Target: thioredoxin family protein from *Bizionia*.

Target sequence: MNFKFIFSALLCFSALFSCKTADAQSIKEVTDNQVAECTSCDLIGEISRAQLVDNPIFNEWFSESYENYELHSDAMKTLNDVSTENLSFKIILGTWCSDSHRDVPRFVKILDFLNIDDKSIEYYALDAEKMSPEKIEETYSVIQVPTFIVYKKDVELNRIVEMSIRTLEEDLAIILTTNDYKNVYAD

Starting binder sequence: QIRLTDDQKEIVGAAVRAIDRFISEYEKSGRKSPGKAVYNRLSRLRRMLKRMLLENSPDRATFRRLLQ

Folding the sequences together gives this model.
């Protein structure tokens, strides 16, 4: 009865034999990987929301996190009372980064509920070393991904760096209504 | 909700640093070994451990020190 579960380790071995049989299939699978799934297809530099939503590789995690996120009711009430005029945002992410996969779509959902104009939101992607050819990480002083930079009248109010203290929307509410916000790395 | 002693904080900090080294080696390998499933599990563990340190740190300087 447990006889077949003992061979679960042999299923890991079949993955090694798949690499061996992949020599005959490897020409096709290499071509298919270039089209269907590409681990070196990470986005780098200035990007758009459409590049995250319209590409199935990125949309898988984007749509899952966006749709499943339940917004914090009290924080959203506070945010709905704040004027969104002259607010703008920079979202710095890594398409390889699991924390970005979770929190970038959640932050975008918060902004959608606040009716923030898409033109007020900029997206930047860093490579796995958290760098970019254009030196975005130096220009905006980014040390971790995701980073959410919040501006009013083009002046930085504050930023959420890597992980929020509370929920993303609670942290944003504190940024927009007080001078007391400190991200996880701030003194 | 978990309360950590000072010694336990040092152990958790060391675990986070070890996971950071593993993630760095995974990325340098071109994400080939040991695989995406292991990366995902370790990334979740890293986040949980960092959250635990943040909740058990009296200030940001302590939190940053434990991660160094």

Structures and outcomes alike are computed here, not measured: every statement about binding rests on a model's prediction of the interface, and whether any of these designs binds in reality is unknown.

### Variant 1: Phe63→Leu

The first substitution replaces Phe63, in the binder's third helix, with leucine. The modelled interaction gets much weaker, so the starting design remains the current lead. In that design Phe63 packs against the target's Val184 and Tyr185. Leu63 only grazes Val184 and loses Tyr185 altogether. The binder also shifts, and its Leu54 moves from Val184 to the target's Ile165. A likely reason is size and shape: leucine is smaller than phenylalanine and lacks the flat aromatic ring that can cover two neighbouring residues at once.

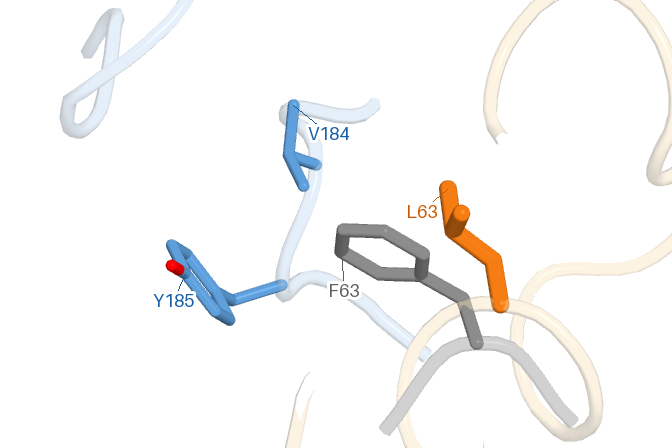
Phe63→Leu in close-up, with the old side chain in gray, the new one in orange, and the target's Val184 and Tyr185 in blue. Each close-up shows one of several predicted models, with close polar atoms joined by dashes; a bond that most other predictions lack is treated as absent in the text.

### Variant 2: Arg31→Tyr with Lys50→Tyr

Two basic residues of the binder become tyrosine: Arg31, in the loop after the first helix, and Lys50, in the second helix. The modelled interaction becomes much weaker, and the starting design stays in the lead. Before the change, Arg31 forms a salt bridge with the target's Asp42 and packs on Trp96, while Lys50 forms a salt bridge with Glu162, packs on Met163 and hydrogen-bonds to Tyr185. The model no longer settles on a placement for the binder, so no new contacts can be read. Tyrosine can stack and hydrogen-bond, but it carries no positive charge to pair with Asp42 or Glu162, which may be the cost. The pair was changed together, so neither substitution can be singled out.

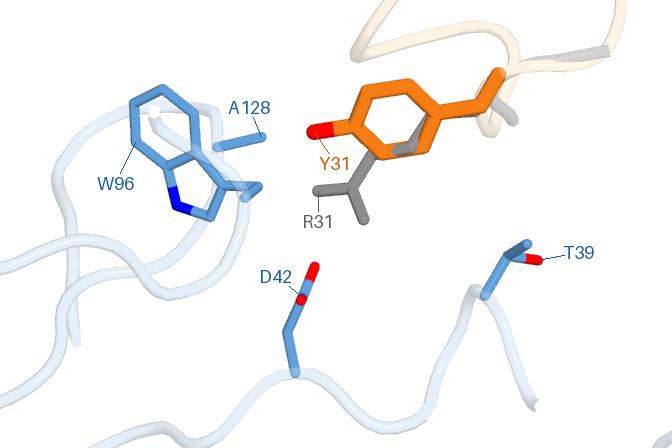
Arg31→Tyr, laid onto the pose of the design it was made from, with the target's Thr39, Asp42, Trp96 and Ala128.

### Variant 3: Lys50→Met with Arg64→Phe

Here Lys50 becomes methionine and Arg64, in the third helix, becomes phenylalanine. Again the modelled interaction is much weaker, and the lead does not change. Lys50 has the contacts just described. Arg64 packs on the target's Tyr185, hydrogen-bonds to that residue's backbone and forms a salt bridge with Asp187. With both replaced, the prediction gives no dependable arrangement of the two chains. Both new side chains are uncharged and greasy, so neither can answer the acids Glu162 and Asp187. That is a plausible reason, though the two effects cannot be separated.

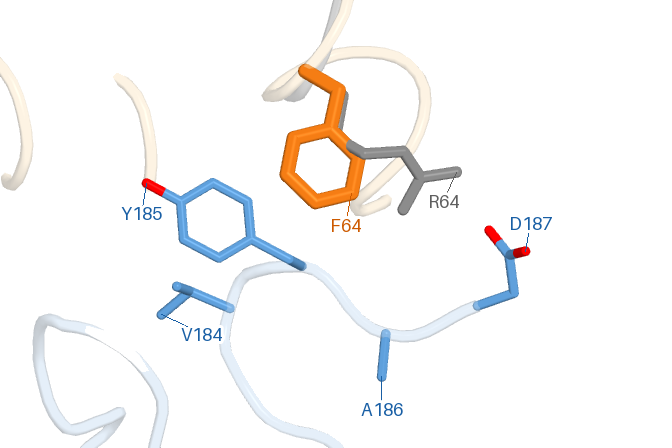
Arg64→Phe, laid onto the pose of the design it was made from, beside the target's Val184, Tyr185, Ala186 and Asp187.

### Variant 4: Phe63→Ile

Phe63 is changed again, this time to isoleucine and with nothing else altered. The result is a much weaker modelled interaction, and the starting design is kept. The phenylalanine's packing on Val184 and Tyr185 has no readable replacement, because the predicted position of the binder is too uncertain. Isoleucine, like leucine, is hydrophobic but smaller and not aromatic. Greasiness alone therefore seems not to be enough at this position.

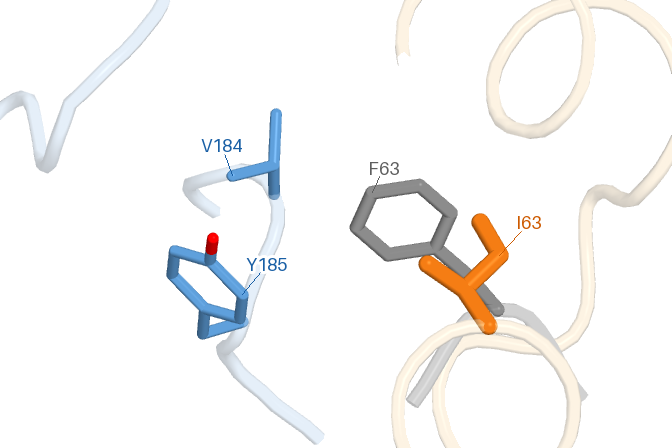
Phe63→Ile, laid onto the pose of the design it was made from, with the target's Val184 and Tyr185.

### Variant 5: Arg51→Met with Arg60→Lys

Two arginines change: Arg51 in the second helix to methionine, and Arg60 in the third to lysine. The modelled interaction gets weaker, plainly though not drastically, and the lead stands. Arg51 starts out packed on the target's Met163 and hydrogen-bonded to the backbone of Ser164 and Ile165; Met51 keeps the packing and loses the hydrogen bonds. Lys60, by contrast, still hydrogen-bonds to the target's backbone, now at Asn183, Val184 and Ala186, and packs along Val184 to Asp187. The pose shifts, and Arg64 no longer packs on Tyr185. The lost polar contacts at position 51 may contribute, but the pairing leaves the cause open.

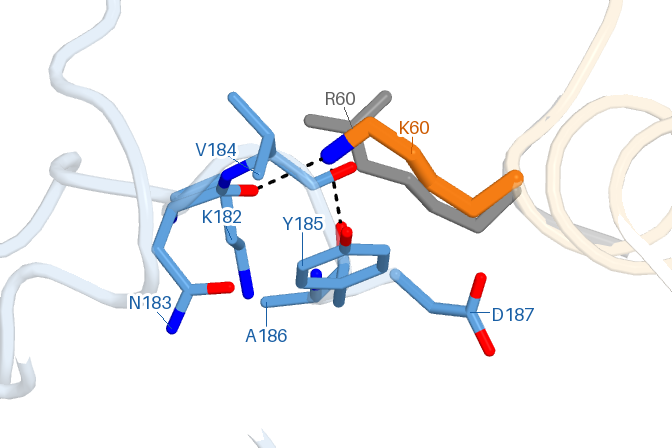
Arg60→Lys, with the old binder laid onto the new pose, near the target's Lys182 through Asp187.

### Variant 6: Asn40→Arg

Asn40, in the second helix, becomes arginine. The modelled interaction gets stronger, and this variant becomes the current lead. Neither the asparagine nor the arginine has a lasting contact with the target in these predictions, although the binder's pose shifts. The listed contacts therefore do not explain the gain. The substitution does add a positive charge to the binder, which could help at a distance against a surface with several acidic residues, but that is only a possibility.

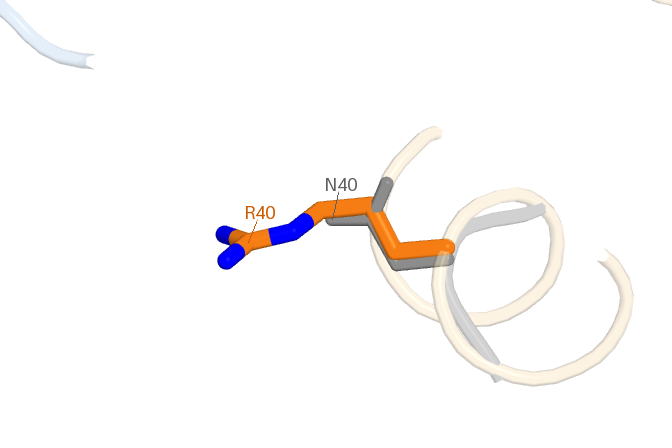
Asn40→Arg, with the old binder laid onto the new pose; no target residue lies close enough to be drawn.

### Variant 7: Gln8→Phe, Ala37→Leu and Arg51→Tyr

Three substitutions are added to the Arg40 lead: Gln8→Phe in the first helix, and Ala37→Leu and Arg51→Tyr in the second. The modelled interaction weakens, and the lead is retained. Phe8, like Gln8, has no steady contact, and Leu37 merely brushes the target's Gln25. Tyr51 still packs on Met163 and hydrogen-bonds to the backbone of Ser164, but the bond to Ile165 is gone. Elsewhere the binder's Arg46 and Arg47 gain salt bridges with Glu162 and Asp99, while Lys28 loses its packing on Glu129. With gains and losses mixed across three changes, no single cause can be named.

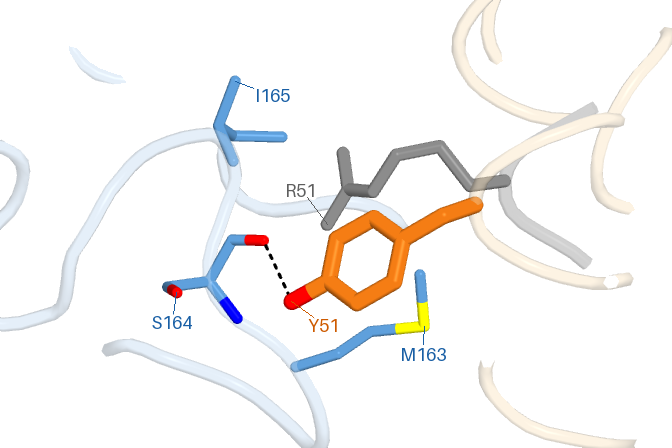
Arg51→Tyr beside the target's Met163, Ser164 and Ile165.

### Variant 8: Glu10→Arg, Arg47→Tyr and Ala61→Lys

This variant changes one residue in each helix: Glu10 to arginine, Arg47 to tyrosine and Ala61 to lysine. The modelled interaction gets stronger, and all three substitutions are carried forward. Position 10 has no steady contact before or after, and Lys61 makes only slight contact with the target's Asp187. Arg47 had packed on the target's Arg102, a residue of like charge, while forming a salt bridge with Asp103. Tyr47 gives up that bridge but keeps the packing without the clash of charges, which may help. Around it, Leu54 and Arg60 gain packing on Ile165, Arg64 gains a hydrogen bond to the backbone of Val184, and Arg60 leaves Ala186. The credit belongs to the set, not to any one member.

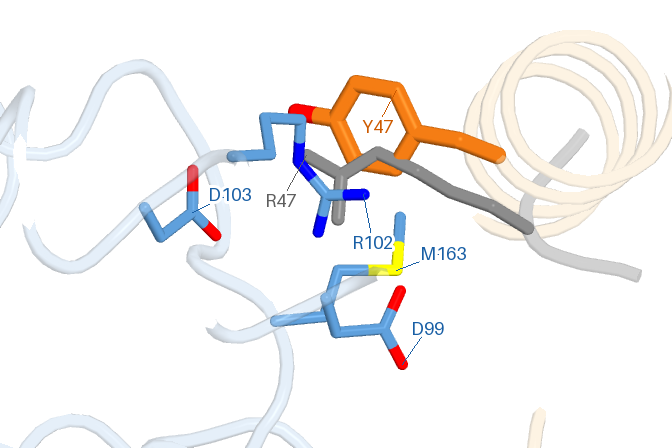
Arg47→Tyr with the target's Asp99, Arg102, Asp103 and Met163.

### Variant 9: Arg51→Leu

Arg51 now becomes leucine, on its own. The modelled interaction gets weaker, and the current lead holds. Leu51 preserves the packing on Met163 but loses both hydrogen bonds to the backbone of Ser164 and Ile165. The pose moves, and the binder's Leu54 comes away from Met163. The simplest inference is that a purely nonpolar side chain leaves the polar part of this site unanswered.

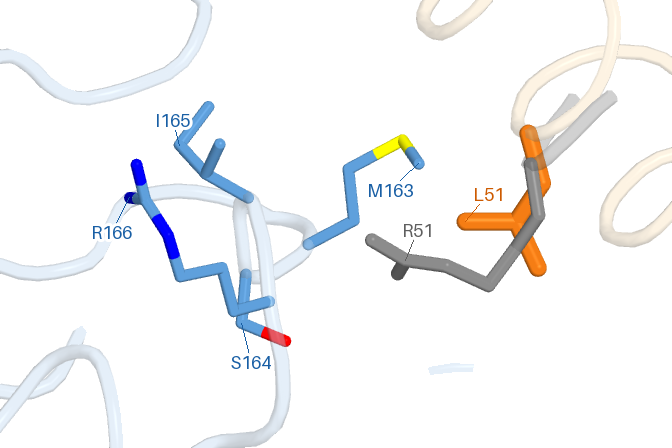
Arg51→Leu near the target's Met163, Ser164, Ile165 and Arg166.

### Variant 10: Arg64→Ser

A single substitution turns Arg64 into serine. The modelled interaction is much weaker, and the lead is unchanged. In that lead, Arg64 packs on Tyr185, hydrogen-bonds to the backbone of Val184 and forms a salt bridge with Asp187. The model cannot place the serine variant reliably, so its contacts stay unknown. Serine is polar but short and uncharged, so it cannot supply the positive charge that faces Asp187, and it has little bulk to set against Tyr185.

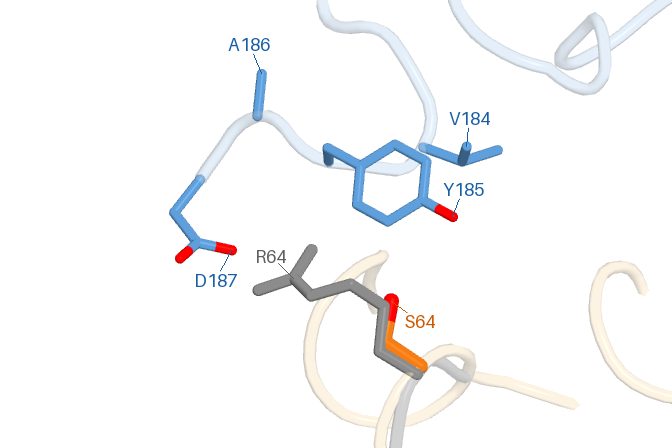
Arg64→Ser, laid onto the pose of the design it was made from, with the target's Val184, Tyr185, Ala186 and Asp187.

### Variant 11: Arg31→Gly

Arg31, in the loop, is reduced to glycine. The modelled interaction is essentially unchanged, and the substitution is not adopted. In the current lead Arg31 has no steady contact with the target, unlike in the starting design, and Gly31 has none either. The pose shifts, and the binder's Ile2 picks up packing on the target's Met1. Removing a side chain that was not engaged would be expected to cost little, which fits the result.

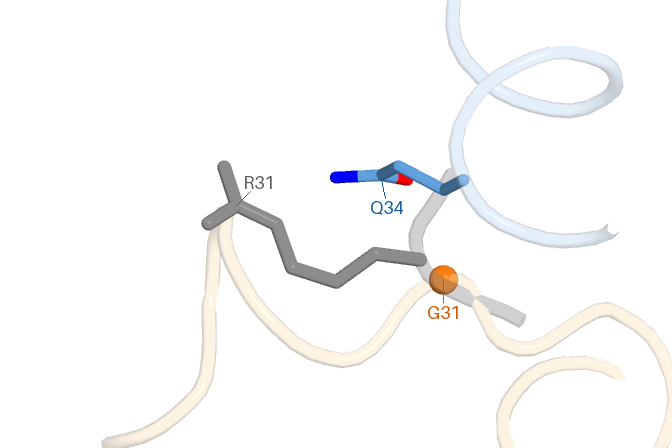
Arg31→Gly, with the old binder laid onto the new pose, near the target's Gln34.

### Variant 12: Leu54→Met, Arg60→Asn and Arg64→Gly

Three interface residues change together: Leu54 in the second helix to methionine, and Arg60 and Arg64 in the third to asparagine and glycine. The modelled interaction falls to much weaker, and the lead is kept. Met54 still packs on Met163 and Ile165 but loses Val184. Asn60 hydrogen-bonds to the backbone of Asn183 and Ala186 and packs on Val184, yet it no longer reaches Ile165 or the backbone of Lys182. Gly64 has no steady contact, and Arg51 loses its packing on Met163. Glycine has no side chain with which to meet Asp187 or Tyr185, a likely part of the loss, though the share of each change is unknown.

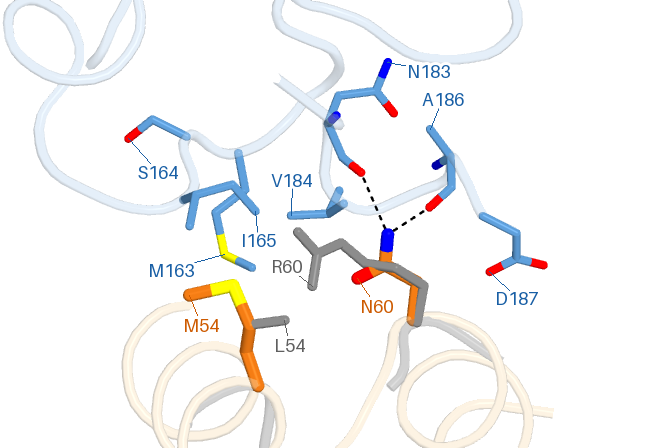
Arg60→Asn and Leu54→Met, with the old binder laid onto the new pose, among target residues including Met163, Ile165, Asn183 and Val184.

### Variant 13: Gly35→Asp with Arg60→His

Gly35, in the loop before the second helix, becomes aspartate, and Arg60 becomes histidine. The modelled interaction gets stronger, and both substitutions join the lead. Position 35 has no steady contact in either design. Arg60 had packed on the target's Ile165 and Val184 and hydrogen-bonded to the backbone of Lys182 and Asn183. His60 packs on Ile165, Lys182 and Val184, with hydrogen bonds to the backbone of Asn183 and Ala186. Phe63 also gains packing on Met163. Histidine can be both polar and aromatic, which may suit this mixed surface, but Asp35 could also contribute.

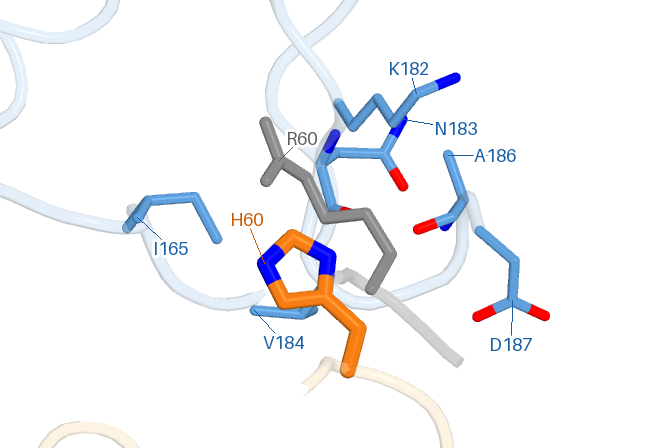
Arg60→His beside the target's Ile165, Lys182, Asn183, Val184, Ala186 and Asp187.

### Variant 14: Ser43→Ala with Met48→Gln

Both substitutions lie in the second helix: Ser43 becomes alanine and Met48 becomes glutamine. The modelled interaction stays about level, so the lead is not replaced. Ser43 hydrogen-bonds to the target's Ser98, whereas Ala43 only skims it. Position 48 has no steady contact with either side chain. Meanwhile the binder's Arg40 gains a salt bridge with Glu60, which might offset the lost hydrogen bond.

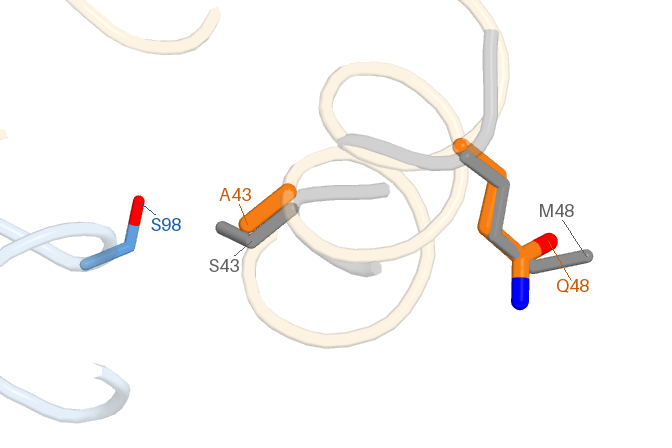
Ser43→Ala and Met48→Gln, with the target's Ser98.

### Variant 15: Lys50→Leu with Phe63→Lys

Lys50 becomes leucine while Phe63 becomes lysine. The modelled interaction turns much weaker, and the lead remains in place. Lys50 had paired with Glu162 and packed on Met163; Phe63 had packed on Met163 and Val184. No trustworthy pose emerges for the variant. The swap puts a nonpolar side chain where an acid waits and a charged one where the target offers hydrophobic surface, a plausible double mismatch that cannot be divided between the two.

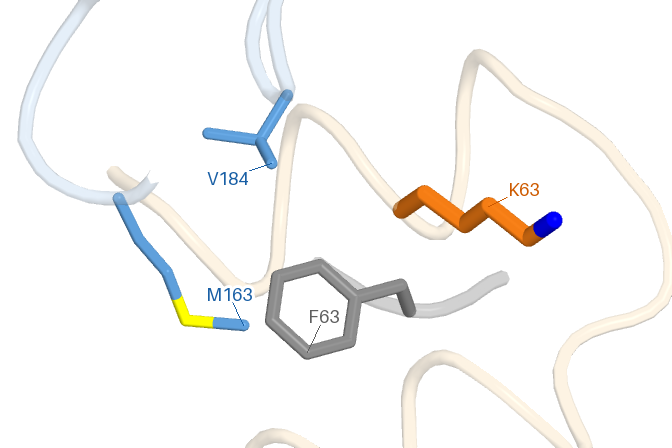
Phe63→Lys, laid onto the pose of the design it was made from, with the target's Met163 and Val184.

### Variant 16: Ile23→Val, Val38→Leu and Arg51→Gln

Ile23 in the first helix becomes valine, while Val38 and Arg51 in the second become leucine and glutamine. The modelled interaction is about the same, and the lead carries on without them. Position 23 has only a marginal contact with Ser98 either way, and position 38 has none. Gln51 loses the hydrogen bonds to Ser164 and Ile165 and most of the packing on Met163, and Leu54 also leaves Met163. These losses would suggest a weaker result, so the contacts do not explain why the prediction holds steady.

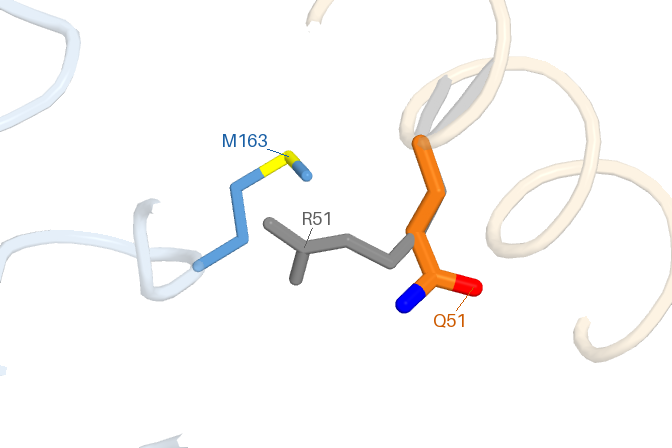
Arg51→Gln, with the old binder laid onto the new pose, near the target's Met163.

### Variant 17: Lys28→Arg

Lys28, near the end of the first helix, becomes arginine. The modelled interaction shows no real change, and lysine is kept. Lys28 packs on the target's Glu129 and forms a salt bridge with it, while Arg28 has only a faint contact there. The positive charge is preserved, but the close pairing is not. This contact may therefore add little to the predicted interaction.

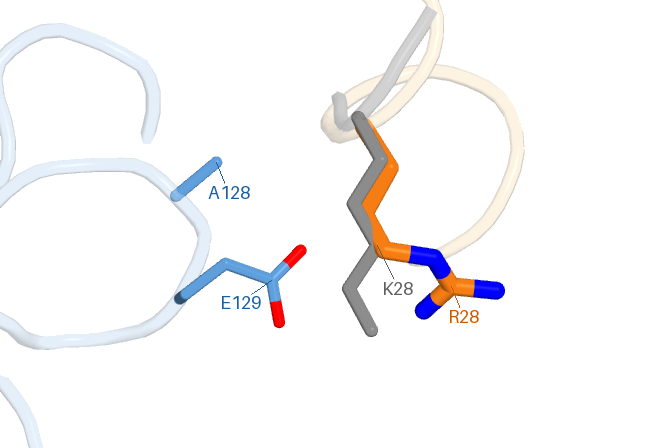
Lys28→Arg with the target's Ala128 and Glu129.

### Variant 18: Leu45→Glu

Leu45, in the second helix, becomes glutamate. The modelled interaction is again about equal, and the substitution is not taken up. Neither side chain has a steady contact with the target, and no other contact is seen to change. That fits a position with little direct part in the interface, where even a swap from greasy to acidic passes almost unnoticed.

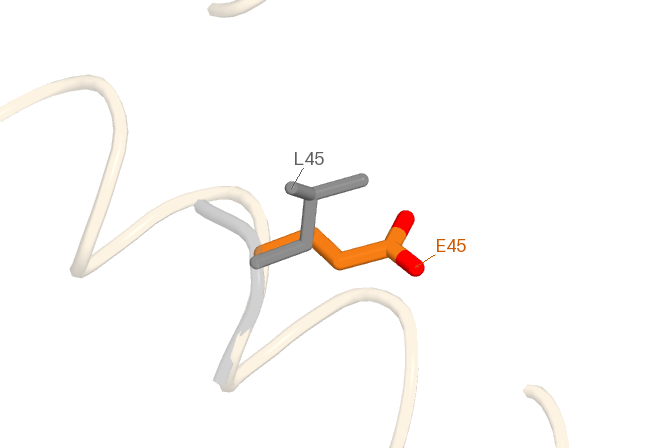
Leu45→Glu; no target residue lies close enough to be drawn.

### The overall best design

The overall best is the lead set by variant 13. It carries Asn40→Arg, Glu10→Arg, Arg47→Tyr, Ala61→Lys, Gly35→Asp and Arg60→His, and its modelled interaction is much stronger than that of the starting design.

Final binder sequence: QIRLTDDQKRIVGAAVRAIDRFISEYEKSGRKSPDKAVYRRLSRLRYMLKRMLLENSPDHKTFRRLLQ

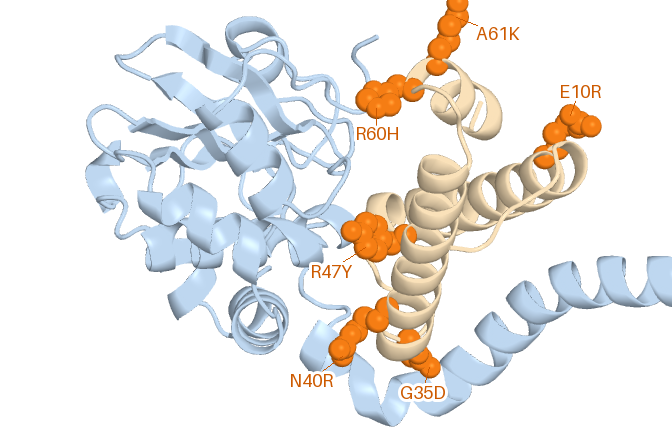
The whole final complex, with the target in pale blue, the binder in pale orange, and the side chains that differ from the start as orange spheres.

### What this target wants from a binder

The predictions favor a binder whose second and third helices meet the target's loop from Glu162 to Ser164 and Ile165 and its tail from Lys182 to Asp187. Position 63 wants a large aromatic side chain: leucine and isoleucine each fail to replace phenylalanine in the model, and lysine fares no better in a paired change. Position 64 wants arginine, whose charge faces Asp187. Serine alone is much weaker, and phenylalanine and glycine do poorly in combinations.

Position 50 probably wants a positive charge opposite Glu162, since every variant that removes it is much weaker, though always alongside another change. Position 51 favors arginine over leucine; glutamine held level, but only with two companions. Position 60 accepts histidine within a stronger pair, and position 47 accepts tyrosine beside Arg102 within a stronger trio. Leu54 packs on Met163, Ile165 and Val184 and is best left alone, although its own share was never isolated.

At the other end of the interface, arginine at position 40 is favored by itself, and in the final model it pairs with Glu64. Positions 28, 31 and 43 look more forgiving, with the caution that Arg31 was tested as glycine when it was not engaged, while the final model shows it pairing with Asp42. What to avoid is trimming the aromatic at 63, or stripping the positive charge that faces Asp187 and, probably, Glu162.